The target is an anti-sigma factor antagonist from Pseudomonadota, or possibly one domain of it: MAMQINTSTAGDKAIIRLAGRFDFNDHRTFKMNYEPLLLLATVKTLEIDMEGIEYLDSSALGMMMLLRERSQAVGKTVVLSKPSSTVAQVLDIANFSKLFTITK

The starting design is a 76-residue minibinder: MKKKKKKKKKKERKKLEKILKEKQEGFLLKEKAFVDALNNENPDDIKEARRELDENFEEVIKLRKEIKKAEDDDDD

Predicted structure:
């Protein structure tokens, strides 16, 4: 299943809801969806909701790290939420708990 | 004796775990290189960083499977 991406905002939080397969082919689409959120002065936190993610590759991990770097440059934080057990194993492979707050 | 064989398997598992930790640390460095390549928008650097990242990722996956197999064998 190809990546689906939806964004929304509530107060000082923006939610990037991902579903399906997130790999390098989704680089442009992912960037186009998050860049406008970085411009919103009221948004302090970007949450990547991973509940619907079936697959991540190593490039997808790097794209989330790039989002983190760009968010930090404008004073925003990134949180990862709702990884399945399979996705959580991929995040553990990358030691992402050192970089991100990861919530259920 | 079973203790001697079990001790050898435990030693092999710990060796694999040490290698895994080293590869995971290396993976974070390769992720940083990929991030740098994306920031510079250099196509050749992006391609090379992706290749190194994929290679390291596959190595980590293999090591985790080997460690899990070694843990299951310790039930003997």
């Amino acid at each position: 299943m190809a990546m689906q991406i939806n964004t929304s905002t509530a107060g000082d939080k923006a939610i990037i809801r991902l579903a399906g397969r997130f790999d390098f082919n989704d680089h442009r689409t992912f960037k186009m969806n998050y860049e406008p959120l970085l411009l919103l002065a009221t948004v302090k936190t970007l949450e990547i909701d991973m509940e619907g993610i079936e697959y991540l590759d190593s490039s997808a991990l790097g794209m989330m790290m790039l989002l983190r770097e760009r968010s930090q440059a404008v004073g925003k934080t990134v949180v990862l939420s709702k990884p399945s057990s399979t996705v959580a194993q991929v995040l553990d492979i990358a030691n992402f708990s050192k970089l991100f707050t990861i919530t259920k | 004796m079973k203790k001697k064989k079990k001790k050898k398997k435990k030693k092999e598992r710990k060796k694999l775990e040490k290698i895994l930790k080293e590869k995971q640390e290396g993976f974070l460095l390769k992720e940083k290189a990929f991030v740098d390549a994306l920031n510079n928008e250099n196509p050749d650097d992006i391609k090379e960083a992706r290749r190194e990242l994929d290679e390291n990722f596959e190595e980590v996956i293999k090591l985790r499977k080997e460690i899990k197999k070694a843990e299951d064998d310790d039930d003997d």

The site is a largely helical face of the target. The binder's first helix lies across the target's Leu61, Gly62, Met65 and Leu66, while its second runs from the target's Phe24 past Ser58 and Ser59 to Val90, Asp92 and Ile93. None of these binders has been made or assayed, so every structure and outcome here is a computed prediction.

Step 1. The binder's Val35, in the first helix, rests against the target's Met65 and Leu66. What does Val35Tyr do?

Result: The variant is inferior by the score, and it cannot be placed reliably on the target. A large ring may not fit where the compact valine sits.

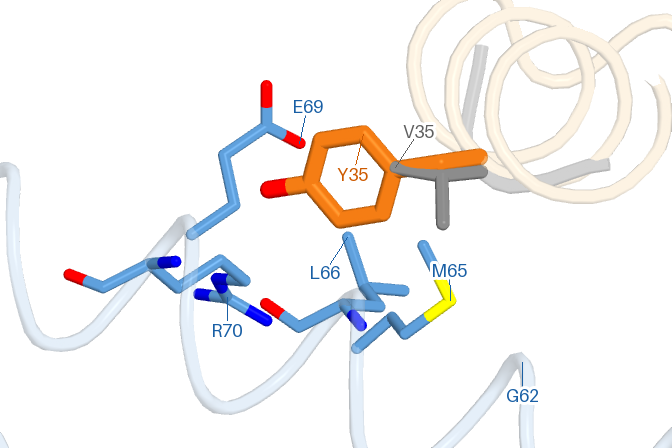
Val35Tyr laid onto the earlier design's pose near the target's Met65 and Leu66, with the old side chain gray, the new one orange and target residues blue. Each close-up shows one of several predicted models, with close polar atoms joined by dashes; some don't hold up in repeat predictions, and the text doesn't count them.

Step 2. One turn along, the binder's Leu38 contacts the target's His27 and Leu66. How does Leu38Phe fare?

Result: It is about level with the best design so far and is not kept. The ring retains both partners and reaches the target's Phe24, but the binder's Phe27 loses the target's Ser58. Either hydrophobic side chain seems to serve.

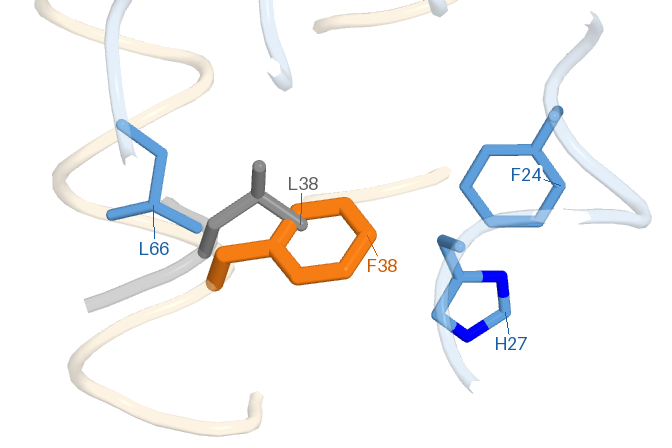
Leu38Phe with the target's Phe24, His27 and Leu66.

Step 3. The binder's Glu31 lies against the target's Leu61 and Met65 and hydrogen-bonds to the backbone of Gly62. What comes of Glu31Trp?

Result: Predicted binding is essentially unchanged, and the swap is not adopted. Tryptophan gives up the hydrogen bond and spreads over the target's Leu61, Gly62, Met65, Ala94 and Phe96. The binder's Phe27 loses the target's Ser58 and Leu61, so gains and losses may cancel.

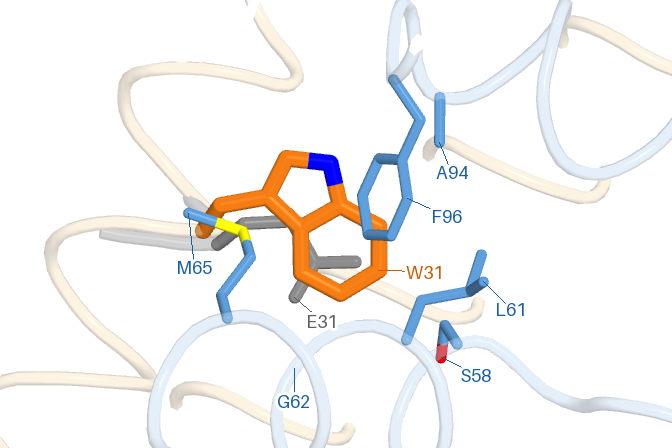
Glu31Trp with the target's Leu61, Gly62, Met65, Ala94 and Phe96.

Step 4. In the second helix, the binder's Phe57 nestles against the target's Ser58, Val90 and Ile93. What is the effect of Phe57Glu?

Result: The variant is predicted to bind more weakly, with no dependable pose. A carboxylate is probably costly to bury against valine and isoleucine, where the ring needs no polar partner.

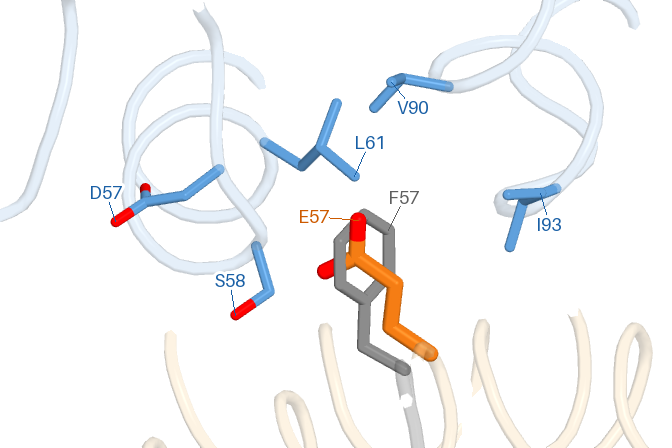
Phe57Glu with the target's Ser58, Leu61, Val90 and Ile93.

Step 5. The binder's Arg64, further along that helix, forms a salt bridge with the target's Asp92 and leans on Ile93. Does Arg64Thr change matters?

Result: Hardly, by the score, so arginine stays. Threonine only grazes the target's Ile93, and the salt bridge disappears, as does the hydrogen bond from the binder's Arg50 to the target's Ser59. The bridge apparently contributes little.

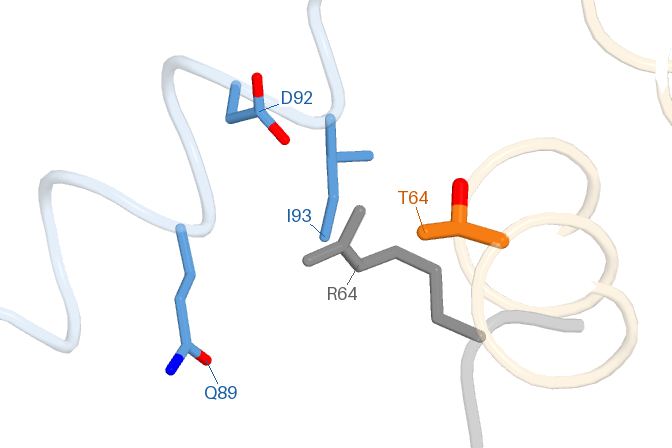
Arg64Thr with the target's Gln89, Asp92 and Ile93.

Step 6. The binder's Ile46, early in the second helix, touches the target's Phe24. What happens with Ile46Tyr?

Result: This design is inferior by the score, and its position on the target is uncertain. Two aromatic rings can pair well, but tyrosine may be too long or too polar for this spot.

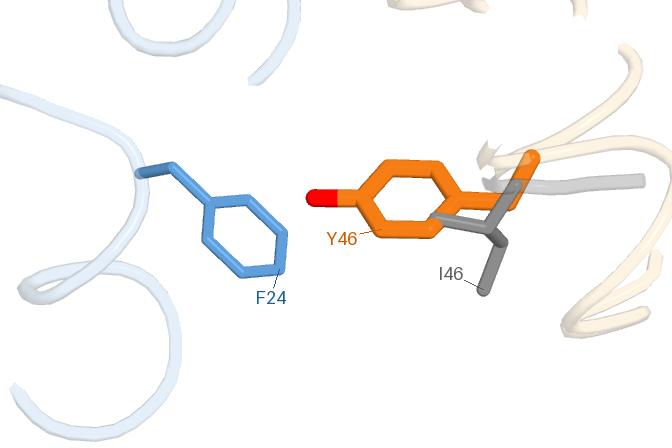
Ile46Tyr beside the target's Phe24.

Step 7. From the first helix, the binder's Gln24 hydrogen-bonds to the backbone of the target's Asp92. How does Gln24Leu compare?

Result: Weaker binding is predicted, and no clear pose emerges. Leucine's side chain cannot make hydrogen bonds, which suggests that the amide helps to locate this part of the binder.

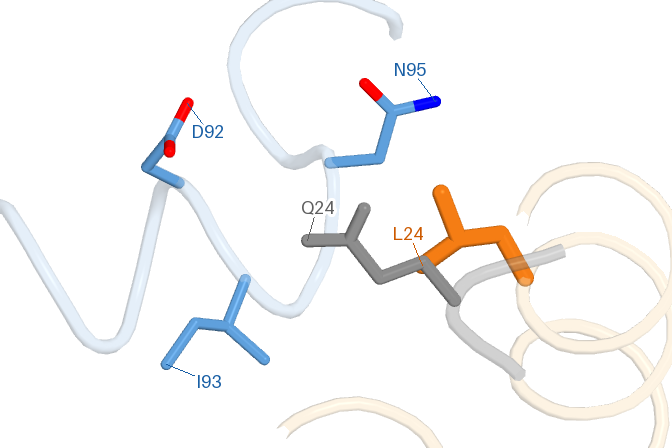
Gln24Leu with the target's Asp92, Ile93 and Asn95.

Step 8. The binder's Glu41, in the loop between the helices, just brushes the target's Lys31. What does Glu41His bring?

Result: The variant is inferior by the score and has no trustworthy placement. So faint a contact does not readily explain this, though losing a negative charge near the lysine may matter.

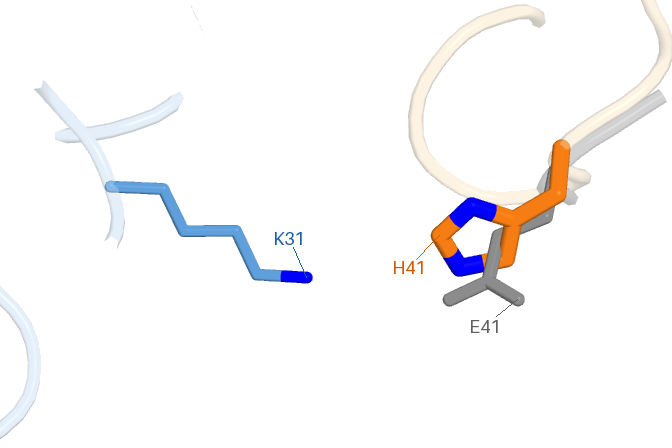
Glu41His near the target's Lys31.

Step 9. In the second helix, the binder's Arg50 lies along the target's Phe24 and hydrogen-bonds to Ser59. Where does Arg50Val leave the design?

Result: It is predicted to bind more weakly, and the complex is poorly defined. Valine has neither arginine's reach nor its hydrogen-bond donors, and it is also less comfortable in a helix.

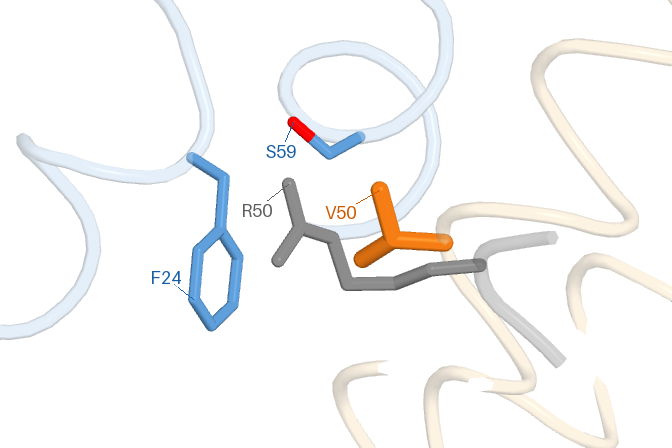
Arg50Val with the target's Phe24 and Ser59.

Step 10. The binder's Leu28, in the first helix, makes only glancing contact with the target's Ala94 and Leu99. What follows from Leu28Gly?

Result: The two designs are roughly equal by the score, and leucine remains. Glycine has no lasting contact with the target. Elsewhere, the binder's Val35 gains the target's Gly62, while the binder's Arg50 loses its hydrogen bond. Leu28 seems to carry little of the interface at this stage.

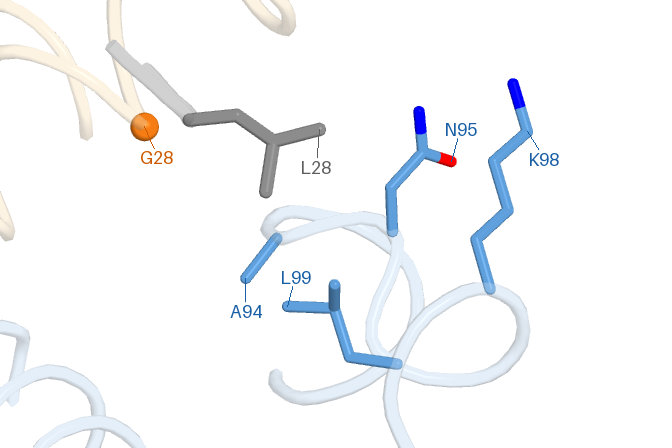
Leu28Gly with the target's Ala94, Asn95, Lys98 and Leu99.

Step 11. The binder's Phe57 still sits against the target's Ser58, Val90 and Ile93. How does Phe57Lys turn out?

Result: Like the glutamate variant, it is inferior by the score and lacks a reliable pose. Since both charges do poorly, the likely problem is trading a hydrophobic ring for a charged group on a mostly nonpolar patch.

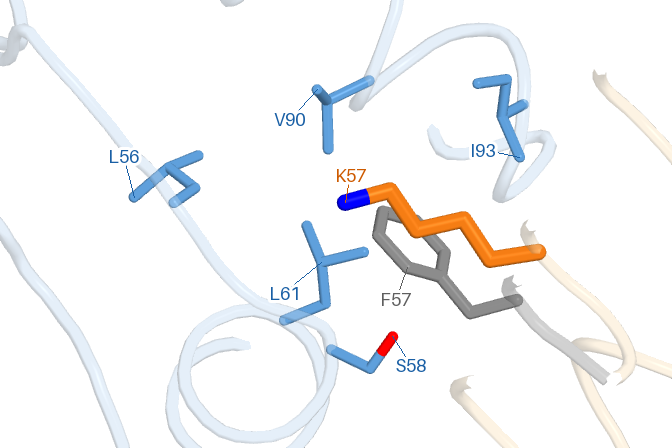
Phe57Lys with the target's Ser58, Leu61, Val90 and Ile93.

Step 12. The binder's Arg64 pairs with the target's Asp92 and contacts Ile93. What does Arg64Tyr do?

Result: The variant is predicted to bind far more tightly and becomes the best design so far. Tyrosine lies against the target's Gln89, Asp92 and Ile93 and hydrogen-bonds to Asp92. The first helix also gains contacts: the binder's Gln24 with the target's Asn95, Leu28 with Phe96, and Val35 with Gly62. As threonine drops the charge without benefit, the gain plausibly comes from a broad, rigid ring that covers the surface while still offering a hydrogen bond.

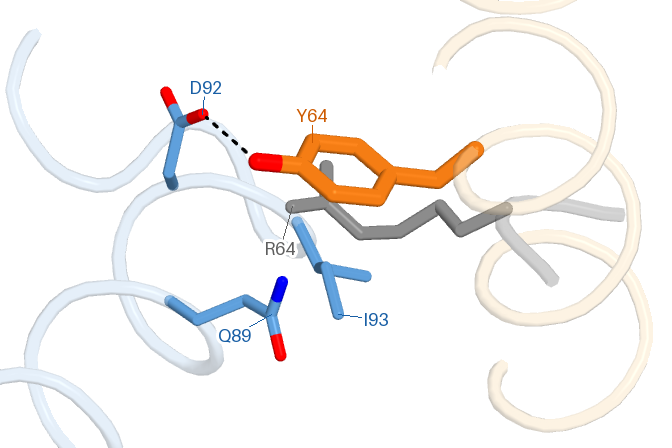
Arg64Tyr with the target's Gln89, Asp92 and Ile93.

Step 13. With Tyr64 carried forward, the binder's Arg50 still contacts the target's Phe24 and hydrogen-bonds to Ser59. What comes of Arg50Trp?

Result: It is inferior by the score, and by a wide margin. Tryptophan touches both target residues but loses the hydrogen bond. The binder's Leu28 also comes away from the target's Phe96, and its Val60 from the target's Ile93. Taken with valine, this suggests a need for a long, flexible, polar side chain. The hydrogen bond alone is unlikely to explain it, since steps 5 and 10 lose that bond without penalty.

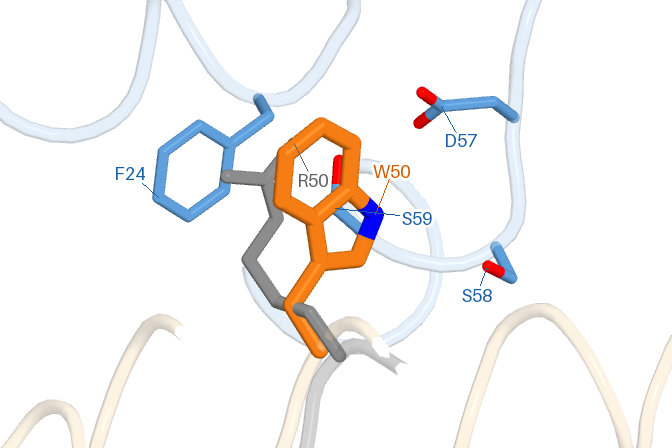
Arg50Trp with the target's Phe24, Asp57, Ser58 and Ser59.

Step 14. In the best design so far, the binder's loop residue Glu41 forms a salt bridge with the target's Lys31. What is the effect of Glu41Gln?

Result: Predicted binding is weaker. Glutamine holds no consistent contact, and the binder's Leu28 loses the target's Phe96. An unfavorable approach between the binder's Asp36 and the target's Glu69 also goes, without rescuing the design. Glutamine is close to glutamate in shape, so this result and the histidine one both point to the negative charge.

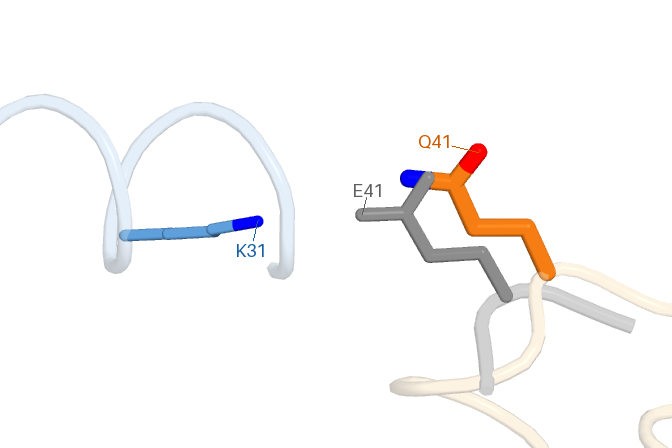
Glu41Gln near the target's Lys31.

Step 15. The binder's Glu31 contacts the target's Leu61 and Met65 and hydrogen-bonds to the Gly62 backbone. How does Glu31Ala fare?

Result: The score barely moves, and glutamate is retained. Alanine touches only the target's Met65. The binder's Leu28 trades the target's Phe96 for Met65 and Leu99, its Val35 loses the target's Gly62, and its Glu25 gains a salt bridge to the target's Lys98. With both tryptophan and alanine tolerated, position 31 looks permissive, perhaps because its neighbors adjust.

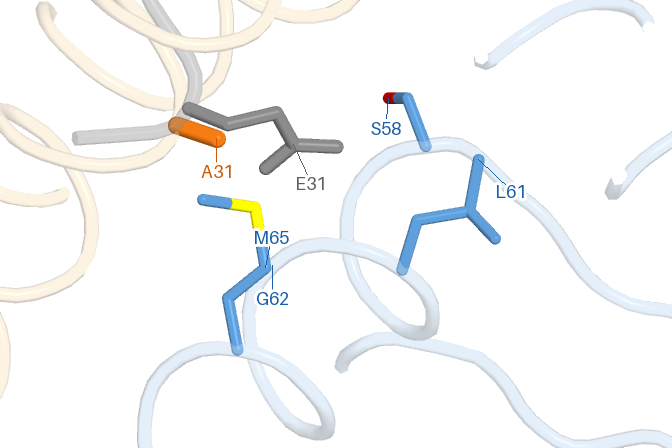
Glu31Ala with the target's Leu61, Gly62 and Met65.

Step 16. The binder's Phe57 now contacts the target's Ser58, Leu61, Val90, Ile93 and Ala94. What happens with Phe57Tyr?

Result: The variant is predicted to bind more weakly. Tyrosine keeps the target's Ser58, Leu61 and Ile93 but loses Val90 and Ala94. The added hydroxyl probably stops the ring from seating fully, in keeping with a patch that also disfavors glutamate and lysine.

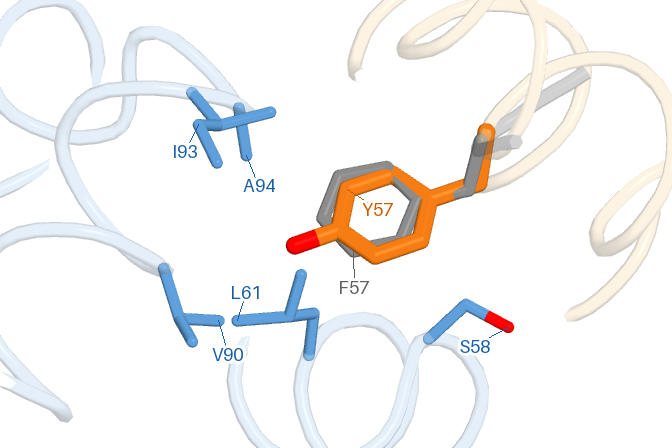
Phe57Tyr with the target's Ser58, Leu61, Val90, Ile93 and Ala94.

Step 17. The binder's Leu53, in the second helix, presses against the target's Ser58. What does Leu53Ala bring?

Result: It is superior by the score and is carried forward. Alanine only skims the target's Ser58. The binder's Leu28 gains the target's Met65, while the binder's Glu31 loses the target's Leu61. These contacts do not clearly explain the gain. A smaller, helix-favoring residue may let the binder settle more easily beside the polar serine.

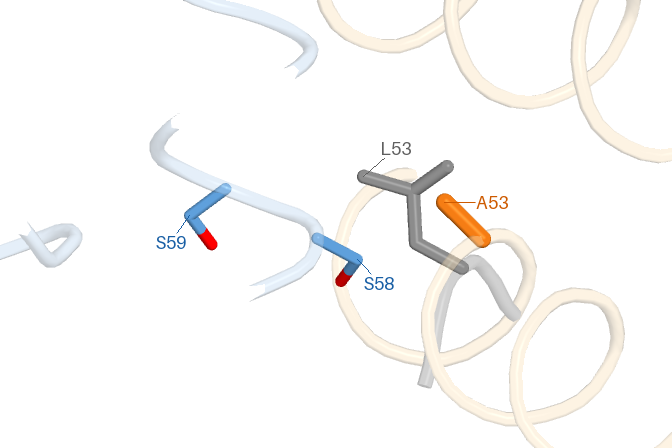
Leu53Ala with the target's Ser58 and Ser59.

The best design overall carries Leu53Ala/Arg64Tyr. It is far superior to the start by the score, and its interface is predicted with confidence: MKKKKKKKKKKERKKLEKILKEKQEGFLLKEKAFVDALNNENPDDIKEARREADENFEEVIKLYKEIKKAEDDDDD

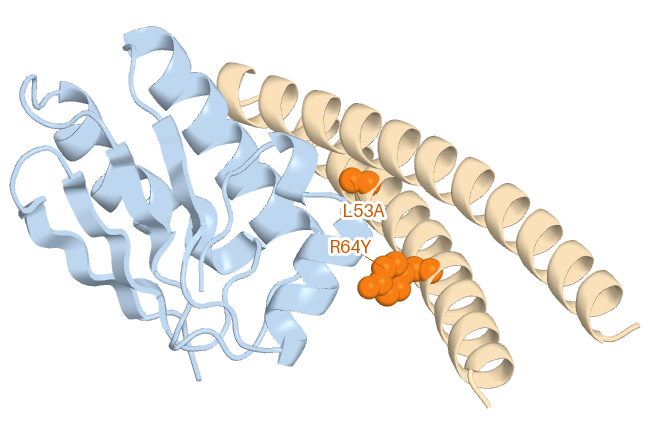
The whole final complex, with the target pale blue, the binder pale orange and the side chains that differ from the start shown as orange spheres.

For this target, the predictions favor a nonpolar ring at binder position 57, on the patch formed by the target's Leu61, Val90, Ile93 and Ala94. Phenylalanine suits it, while charges and even an added hydroxyl are best avoided. At binder position 64 they favor tyrosine, which covers the target's Gln89, Asp92 and Ile93 and keeps a hydrogen bond to Asp92.

Around these rings, the predictions favor particular polar side chains on the binder: Gln24 at the target's backbone near Asp92, negatively charged Glu41 opposite the target's Lys31, and long, flexible Arg50 by the target's Phe24 and Ser59. The nonpolar replacements tried at 24 and 50, and the loss of charge at 41, all weaken predicted binding.

Modest size is favored elsewhere. The binder's Val35, on the target's Met65 and Leu66, and its Ile46, on the target's Phe24, both do better than tyrosine, and alanine does better than leucine at binder position 53, beside the target's Ser58. Binder positions 28, 31 and 38 tolerate the swaps tried, and a larger ring at 31 or 38 brings no predicted gain despite touching more of the target.